The starting design is a 115-residue nanobody against a cupin domain-containing protein from Burkholderiales. All structures and binding outcomes here are computed, not measured.

Target: MPRSQVGMACALYVRDATDCFSDPFAVSFSSDDPWEKRMEHPLPDAPQRFVISHDAETDFKTGGLRDYSAYRDLGVAAATNGLVKAHVIRMIAPFRPELSVRHHHNVQFQWVYCLKGWFETDFEGIGRQRLVAGSCWVQPPGIRHTVVGWSDDCELLEILMPAEHETINDR

Starting design: EVQLVESGGGLVQAGESLRLSCAASGSLSNILSTGWYRQPPGKQREGVAAILPNGSAYYAESVKGRFAISKANAKNTVYLQMNSLRPEDTAVYYCKVSQGSNSYWGQGTQVTVSS

Here is the predicted structure of the unmutated complex.
């Protein structure tokens, strides 16, 4: 049902995509211009849809595989036909070391922005890193990592490509 | 929108028990979790326990096996049974409710465990 997705819409600022050069007045060139070829951005095979998501009490879900967190889907996966997934994650239970399993994701892109509190992860080859409110990181594809802590008010925005992916536990 | 009142704190000797209560009022739909947090003297606040609407309970490692969280839905009250108390359990204990994007906190109740 198309209307079943309305309650999962969120408010996300979307920047105009016409700013594709370092120069803010990006211009059109002839078809043989190297700059024109670099400015071409293939559109998705299927049309994407406009979506808004507003924060509402009923949008967060619990009871999944990660009992210590709740997720608010932002409607981005549906609107982009699976190209991008975005959600807000709230930590709703205390951190426990046994909940933290080293793992990796089979994604092309993963970006995490800390909205509130702090969140800490150990990345293989990099070490322990902490996000605080206003900070973000990009997790390279396949990087092995282990969550090692979070604050009592931790909220994260997470964006992934593609929307469907696997989390693979490591030893 | 959610008001929380903690009670049941006090001074006890090591090895004794206390039961904390957190009575909730106000708009109580769509609760994601209710939990207990504590702030030991001179330290940052830390999580102790949480209970989800389906009754699932979660504990910090330092209290697992000694503390038990439970709820009485008819009273809108969550309890923390604290057994085998130790001096390091001395803290102000806070009740927290997670509801949608909001967190609500009680004023706290002091628990002091003497050796």
């Amino acid at each position: 049902m198309p209307r079943s997705q309305v309650g999962m819409a969120c408010a996300l600022y979307v920047r105009d995509a016409t700013d594709c050069f370092s120069d803010p007045f990006a211009v059109s060139f002839s078809s043989d211009d190297p700059w024109e070829k670099r400015m071409e951005h293939p559109l998705p095979d299927a049309p994407q849809r406009f979506v808004i998501s507003h924060d509402a009490e009923t949008d967060f879900k619990t009871g999944g595989l990660r009992d210590y967190s709740a997720y608010r889907d932002l409607g981005v996966a549906a609107a982009t036909n699976g190209l991008v997934k975005a959600h807000v994650i709230r930590m709703i239970a205390p951190f426990r070391p046994e909940l933290s399993v080293r793992h990796h994701h089979n994604v092309q892109f993963q970006w995490v922005y800390c909205l509130k509190g702090w969140f800490e992860t150990d990345f293989e080859g990099i070490g322990r890193q902490r996000l605080v409110a206003g900070s973000c990181w990009v997790q390279p594809p396949g990087i092995r990592h282990t969550v090692v802590g979070w604050s009592d008010d931790c909220e994260l925005l997470e964006i992934l490509m593609p929307a469907e992916h696997e989390t693979i536990n490591d030893r | 929108e959610v008001q929380l009142v903690e009670s049941g704190g006090g001074l006890v000797q090591a090895g004794e028990s206390l039961r904390l209560s957190c009575a909730a009022s106000g708009s109580l739909s769509n609760i994601l979790s209710t939990g207990w947090y504590r702030q030991p003297p001179g330290k940052q606040r830390e999580g102790v326990a949480a209970i989800l609407p389906n009754g699932s309970a979660y504990y910090a490692e330092s209290v697992k096996g000694r503390f038990a969280i439970s709820k009485a839905n008819a009273k809108n009250t969550v309890y923390l049974q604290m057994n085998s108390l130790r001096p390091e359990d001395t803290a102000v204990y806070y009740c927290k409710v997670s509801q949608g994007s909001n967190s609500y906190w009680g004023q706290g109740t002091q628990v002091t465990v003497s050796s």

Numbering runs sequentially along each chain, not by an antibody scheme. The binder's CDR1 and CDR2 lie against a largely nonpolar patch formed by target F60, I92 and A93, and binder Y58 hydrogen-bonds to target D67. CDR3 hydrogen-bonds to target D55 and R90. From the framework, R45 and K64 form salt bridges with target D152 and E98, respectively. Every change below is made in the binder.

## Variant 1

With N54S, S56N and S101Y, predicted affinity decreases sharply. The two CDR2 residues had no stable contact with the target, while S101 hydrogen-bonded to target D55. The model cannot place the variant reliably, so the contacts leave the drop unexplained. The starting sequence remains the working design.

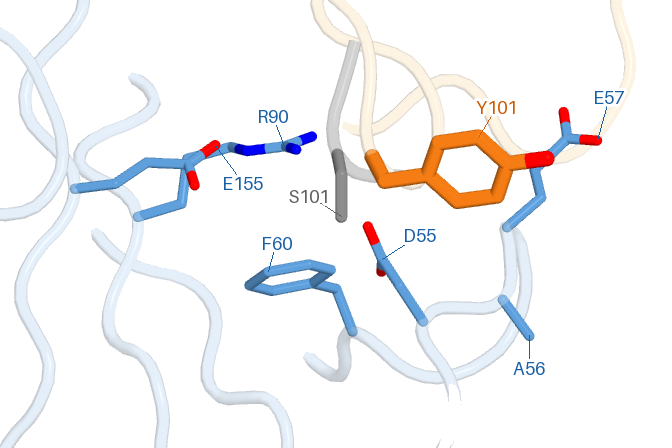
S101Y near target D55, F60 and R90, with the old side chain gray, the new one orange and target residues blue. These views use one predicted model apiece and draw its polar contacts as dashes; the discussion ignores those that don't recur across predictions.

## Variant 2

The combination S98F, S101Y and S103Q comes out ahead in the prediction and becomes the working design. In CDR3, S98 only grazed target R90 and I92, whereas F98 rests against both. Y101 keeps the hydrogen bond to target D55, nestles among D55, A56, F60 and R72, and adds backbone hydrogen bonds to D59 and R90. Q103 lies along R90 where serine hydrogen-bonded to it.

Elsewhere, binder N30 and G100 gain hydrogen bonds to target D59 and F60, while binder K96 loses its bond to target D152. The rings plausibly cover surface that serines could not reach, though no single change can take the credit.

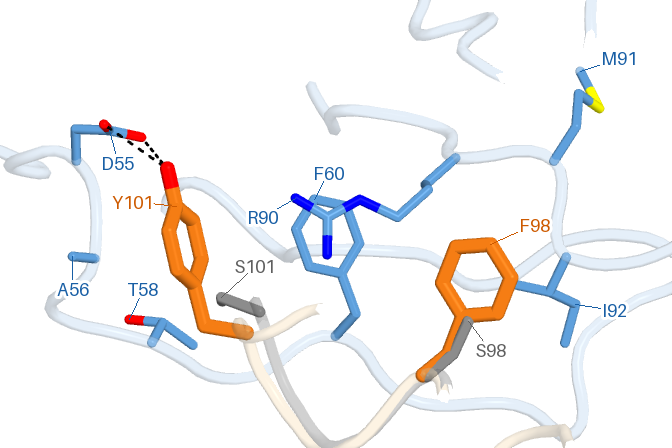
S101Y and S98F near target D55, F60, R90 and I92, with the old binder laid onto the new pose.

## Variant 3

L52F, Y58W and F98Y make the binder much less likely to bind, by the model, and are dropped. L52 only brushed target D67, but Y58 hydrogen-bonded to it and leaned on target A93 and R96. Tryptophan lacks that hydroxyl, and all three replacements add bulk. Crowding is possible, but there is no trustworthy pose to check.

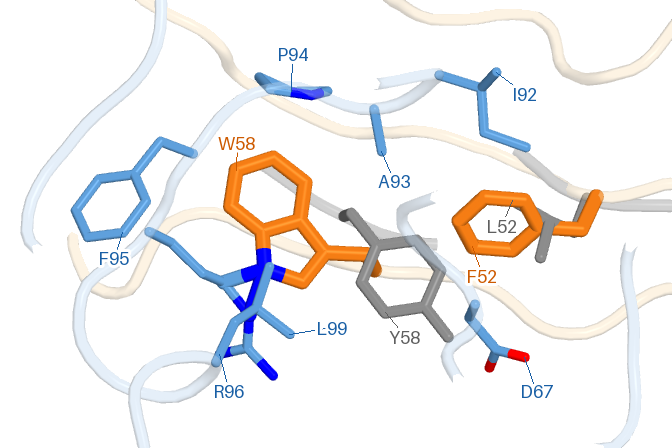
Y58W and L52F near target D67, A93 and R96.

## Variant 4

L52I, Y58E and Y101F come out far behind in the prediction, with no settled binding position. Glutamate at 58 would bring a negative charge toward target D67, and phenylalanine at 101 lacks the hydroxyl that could bond to target D55. Either might be costly. The working design stays.

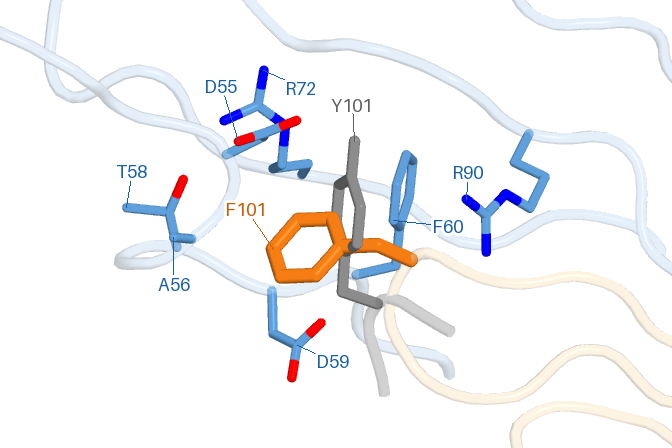
Y101F near target D55, F60 and R72.

## Variant 5

For L32M, Y59V and Y101E, predicted affinity falls steeply, and none is kept. L32 touched target F60 and T62, while Y59 only skimmed target P94 to R96. The new pose is uncertain, but glutamate at 101 would replace a well-seated ring with an acid near target D55 and D59, which may repel it.

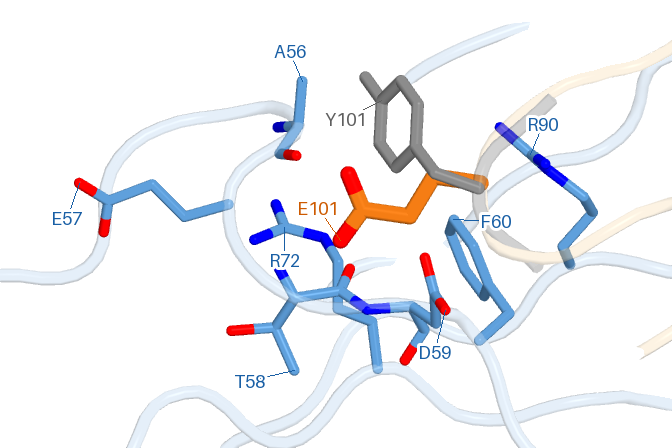
Y101E near target D59, F60 and R72, with the variant laid onto the earlier design's pose.

## Variant 6

S29D, F98Y and Y101T leave the binder less likely to bind, by the model, and are set aside. S29 had no lasting contact, so suspicion falls on CDR3, where F98 gains a polar hydroxyl and threonine is probably too short to span target D55, F60 and R72. No dependable pose confirms this.

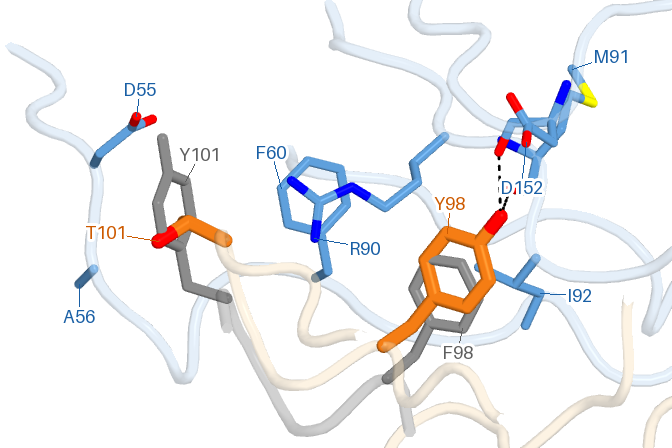
Y101T and F98Y near target D55, F60, R90 and I92.

## Variant 7

With Y58F, Y59H and F98L, the design falls far behind in the prediction. Phenylalanine at 58 removes the hydroxyl suited to target D67, and leucine at 98 offers no flat face to target R90 and I92. The model finds no convincing pose, so these remain inferences, and the working design is unchanged.

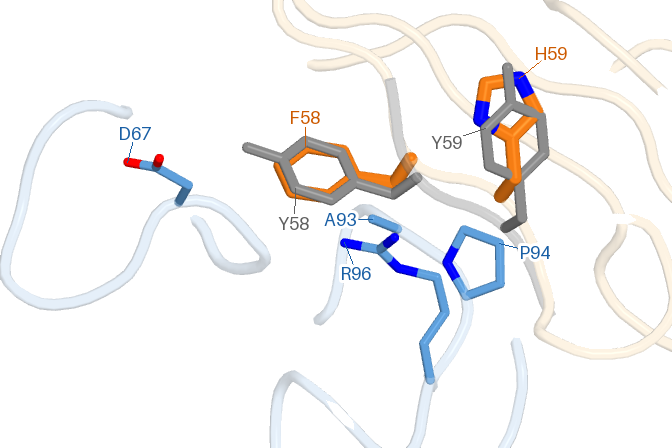
Y58F and Y59H near target D67, P94 and R96.

## Variant 8

S33A, L52K and N102L bring a large decrease in predicted affinity and are not carried forward. S33 hydrogen-bonded to the backbone of target I92, while L52 and N102 made only glancing contact with target D67 and R90. Lysine might seem a natural partner for D67, but no reliable pose emerges, and the cause is unclear.

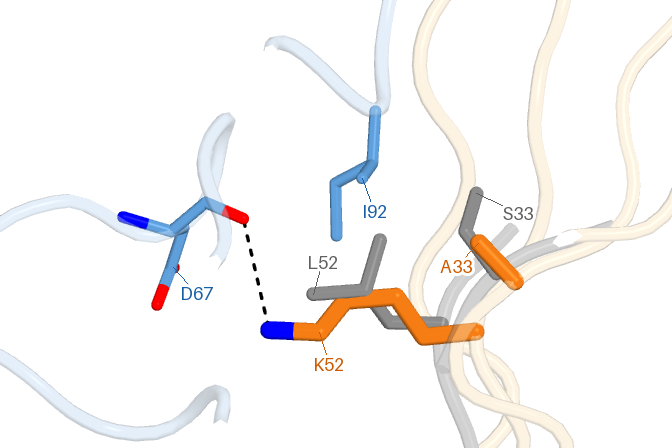
L52K and S33A near target D67 and I92.

## Variant 9

Y101V alone makes binding far less likely, by the model, and the variant cannot be placed with confidence. This isolates position 101. A short, branched valine presumably cannot both cover target F60 and R72 and hydrogen-bond to D55 as tyrosine does. Y101 stays.

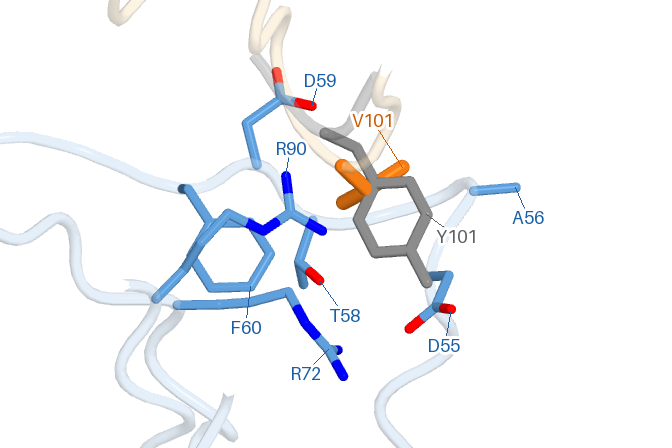
Y101V near target D55, F60 and R72.

## Variant 10

With Y59P alone, predicted affinity increases, and proline joins the working design. Y59 only skirted target P94, F95 and R96. P59 sits against R96, and neighbouring binder A60 now meets target P94. The compact ring may let this end of CDR2 settle closer to the target loop.

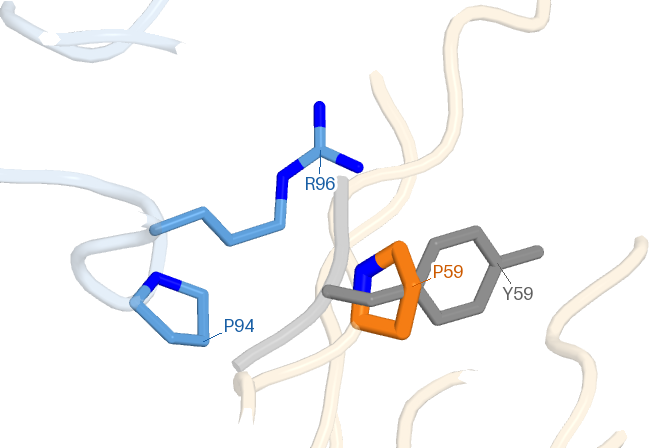
Y59P near target P94 and R96.

## Variant 11

L32I, S33A and S56N together come out ahead in the prediction and are kept. I32 retains contact with target F60 but loses T62. A33 still touches target I92, without serine's hydrogen bond to its backbone, so that bond appears dispensable. N56 just reaches target D67, where S56 had no stable contact. These small shifts do not clearly explain the gain.

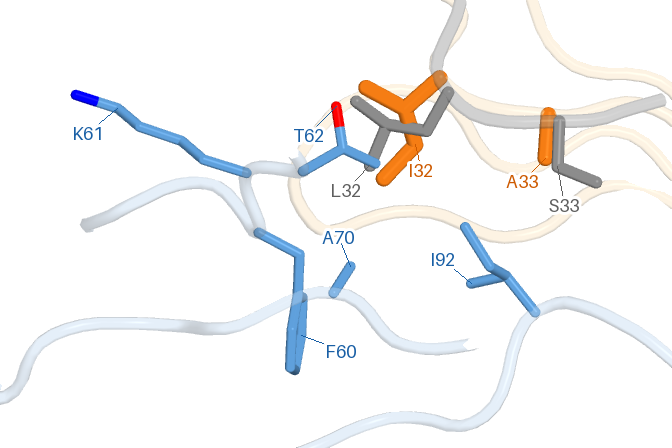
L32I and S33A near target F60, T62 and I92.

## Variant 12

L52V, P53S and N54S make the binder more likely to bind, by the model, and enter the working design. V52 sits against target D67, which leucine only brushed. S54 gains a hydrogen bond to D67, as does the unchanged N56, while position 53 still makes no lasting contact. Binder Y58 loses touch with target R96, and at target D152 a backbone hydrogen bond from binder G47 replaces the R45 salt bridge.

Surrounding the D67 carboxylate with neutral donors is a plausible source of the gain. All three changes of variant 1 are now in the working design, so their effect evidently depends on the surrounding sequence.

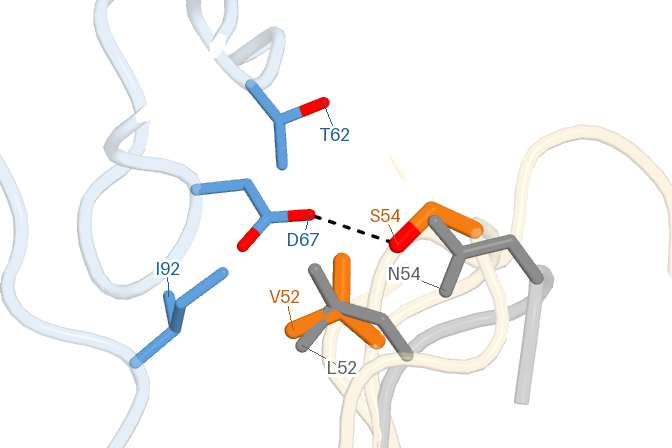
L52V and N54S near target T62, D67 and I92.

## Variant 13

Predicted affinity drops heavily with V52R, Y58L and P59E, which are discarded. Y58 bonded to target D67 and lay against Y68, A93 and L99, a double role leucine cannot fill. The other changes put long, charged side chains where compact ones met target D67 and R96. Those charges look complementary, yet no credible pose results.

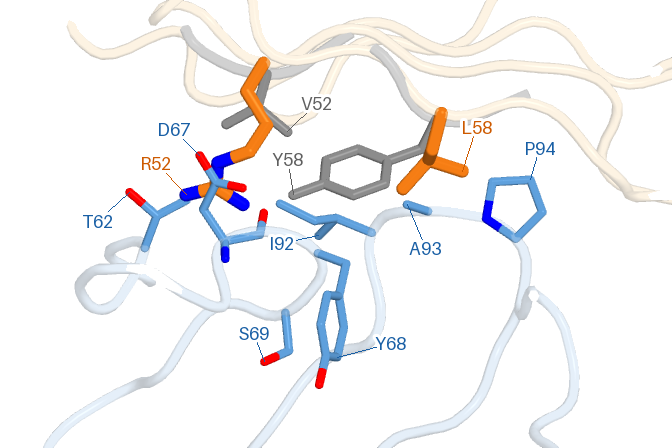
Y58L and V52R near target D67, Y68 and A93, with the variant laid onto the earlier design's pose.

## Variant 14

S54L, Y58R and Y101N land far behind in the prediction, so the working design stands. R58 forms a salt bridge with target D67, but loses Y68 and L99 and comes close to the like charge of target R96. Binder positions 54 and 56 both lose their hydrogen bonds to D67. N101 bonds to the backbone of target D55 and T58 but no longer reaches A56 or R72. The new salt bridge, and the return of the one from binder R45, apparently cannot offset these losses.

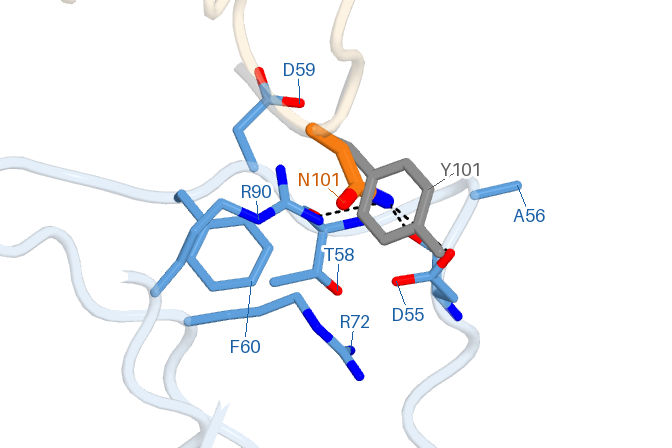
Y101N near target D55, T58, F60 and R72.

## Variant 15

P59L leaves predicted affinity about the same. Proline rested against target R96, whereas leucine makes a backbone hydrogen bond to it, in what seems an even trade. Proline's rigidity is therefore probably not essential, though the working design keeps P59.

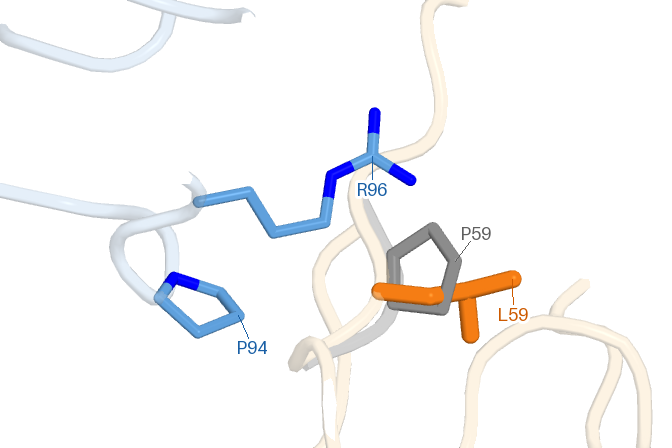
P59L near target P94 and R96.

## Variant 16

With I32M, A33M and N56K, the model rates binding as far less likely, and the changes are dropped. I32 and A33 fitted against target F60 and I92, where longer methionines may not find room. Lysine replaces an asparagine that hydrogen-bonded to target D67. The pose is too uncertain to separate these effects.

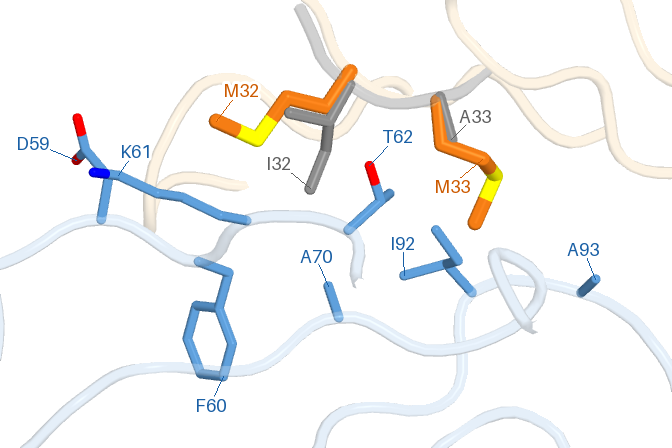
I32M and A33M near target F60 and I92, with the variant laid onto the earlier design's pose.

## Variant 17

A50L, F98Y and Y101H come out far behind in the prediction and are not adopted. Leucine may crowd target A93, which A50 already touched. Tyrosine adds a hydroxyl near target R90 and I92, and histidine at 101 has less reach toward target D55 than tyrosine. Without a reliable pose, none can be singled out.

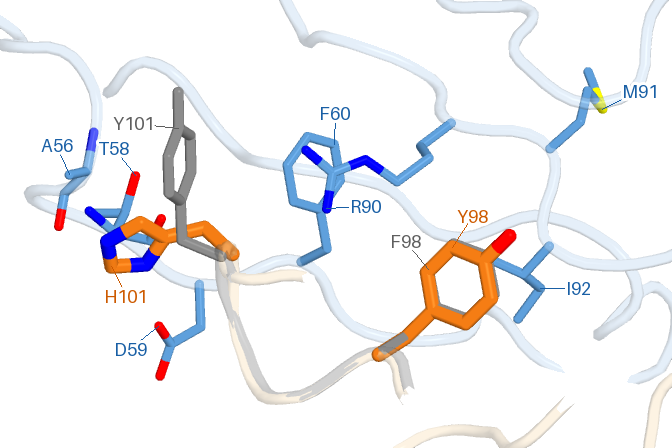
Y101H and F98Y near target F60, R90 and I92.

## The final design

The best design is variant 12, which also carries the changes from variants 2, 10 and 11. It comes out far ahead of the start in the prediction, with a confidently modelled interface.

Final design: EVQLVESGGGLVQAGESLRLSCAASGSLSNIIATGWYRQPPGKQREGVAAIVSSGNAYPAESVKGRFAISKANAKNTVYLQMNSLRPEDTAVYYCKVFQGYNQYWGQGTQVTVSS

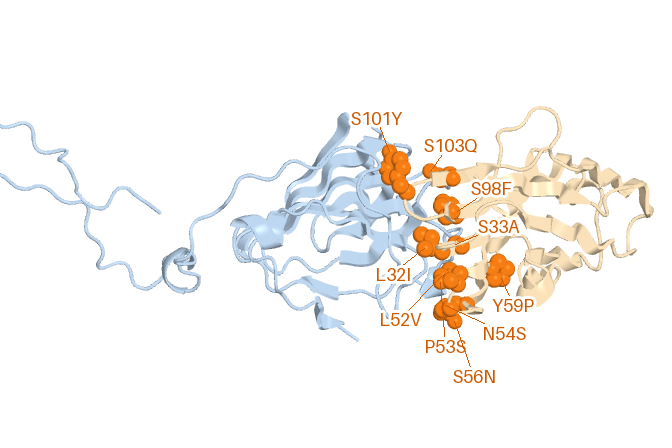
The whole final complex, with the target pale blue, the binder pale orange and side chains that differ from the start as orange spheres.

## What this target wants

The predictions favor aromatic side chains in CDR3. Tyrosine at binder 101 covers target F60 and R72 while bonding to D55. Valine there is much worse by itself, and no other replacement for the tyrosine appears in an improved variant. Phenylalanine at 98 suits target R90 and I92, although its alternatives are tested only in combination.

Around target D67, the predictions favor neutral hydrogen-bond donors at binder S54, N56 and Y58, with a compact valine at 52. Every variant that replaces Y58 falls far behind, always alongside other changes. Modest nonpolar side chains at binder 32, 33 and 50 meet target F60, I92 and A93, respectively, and proline or leucine serves at 59, beside target R96.

The predicted pattern argues against shrinking the aromatic residues at 58, 98 and 101, adding bulk at 33, 50 or 52, or introducing charges around target D67, even where a salt bridge looks available.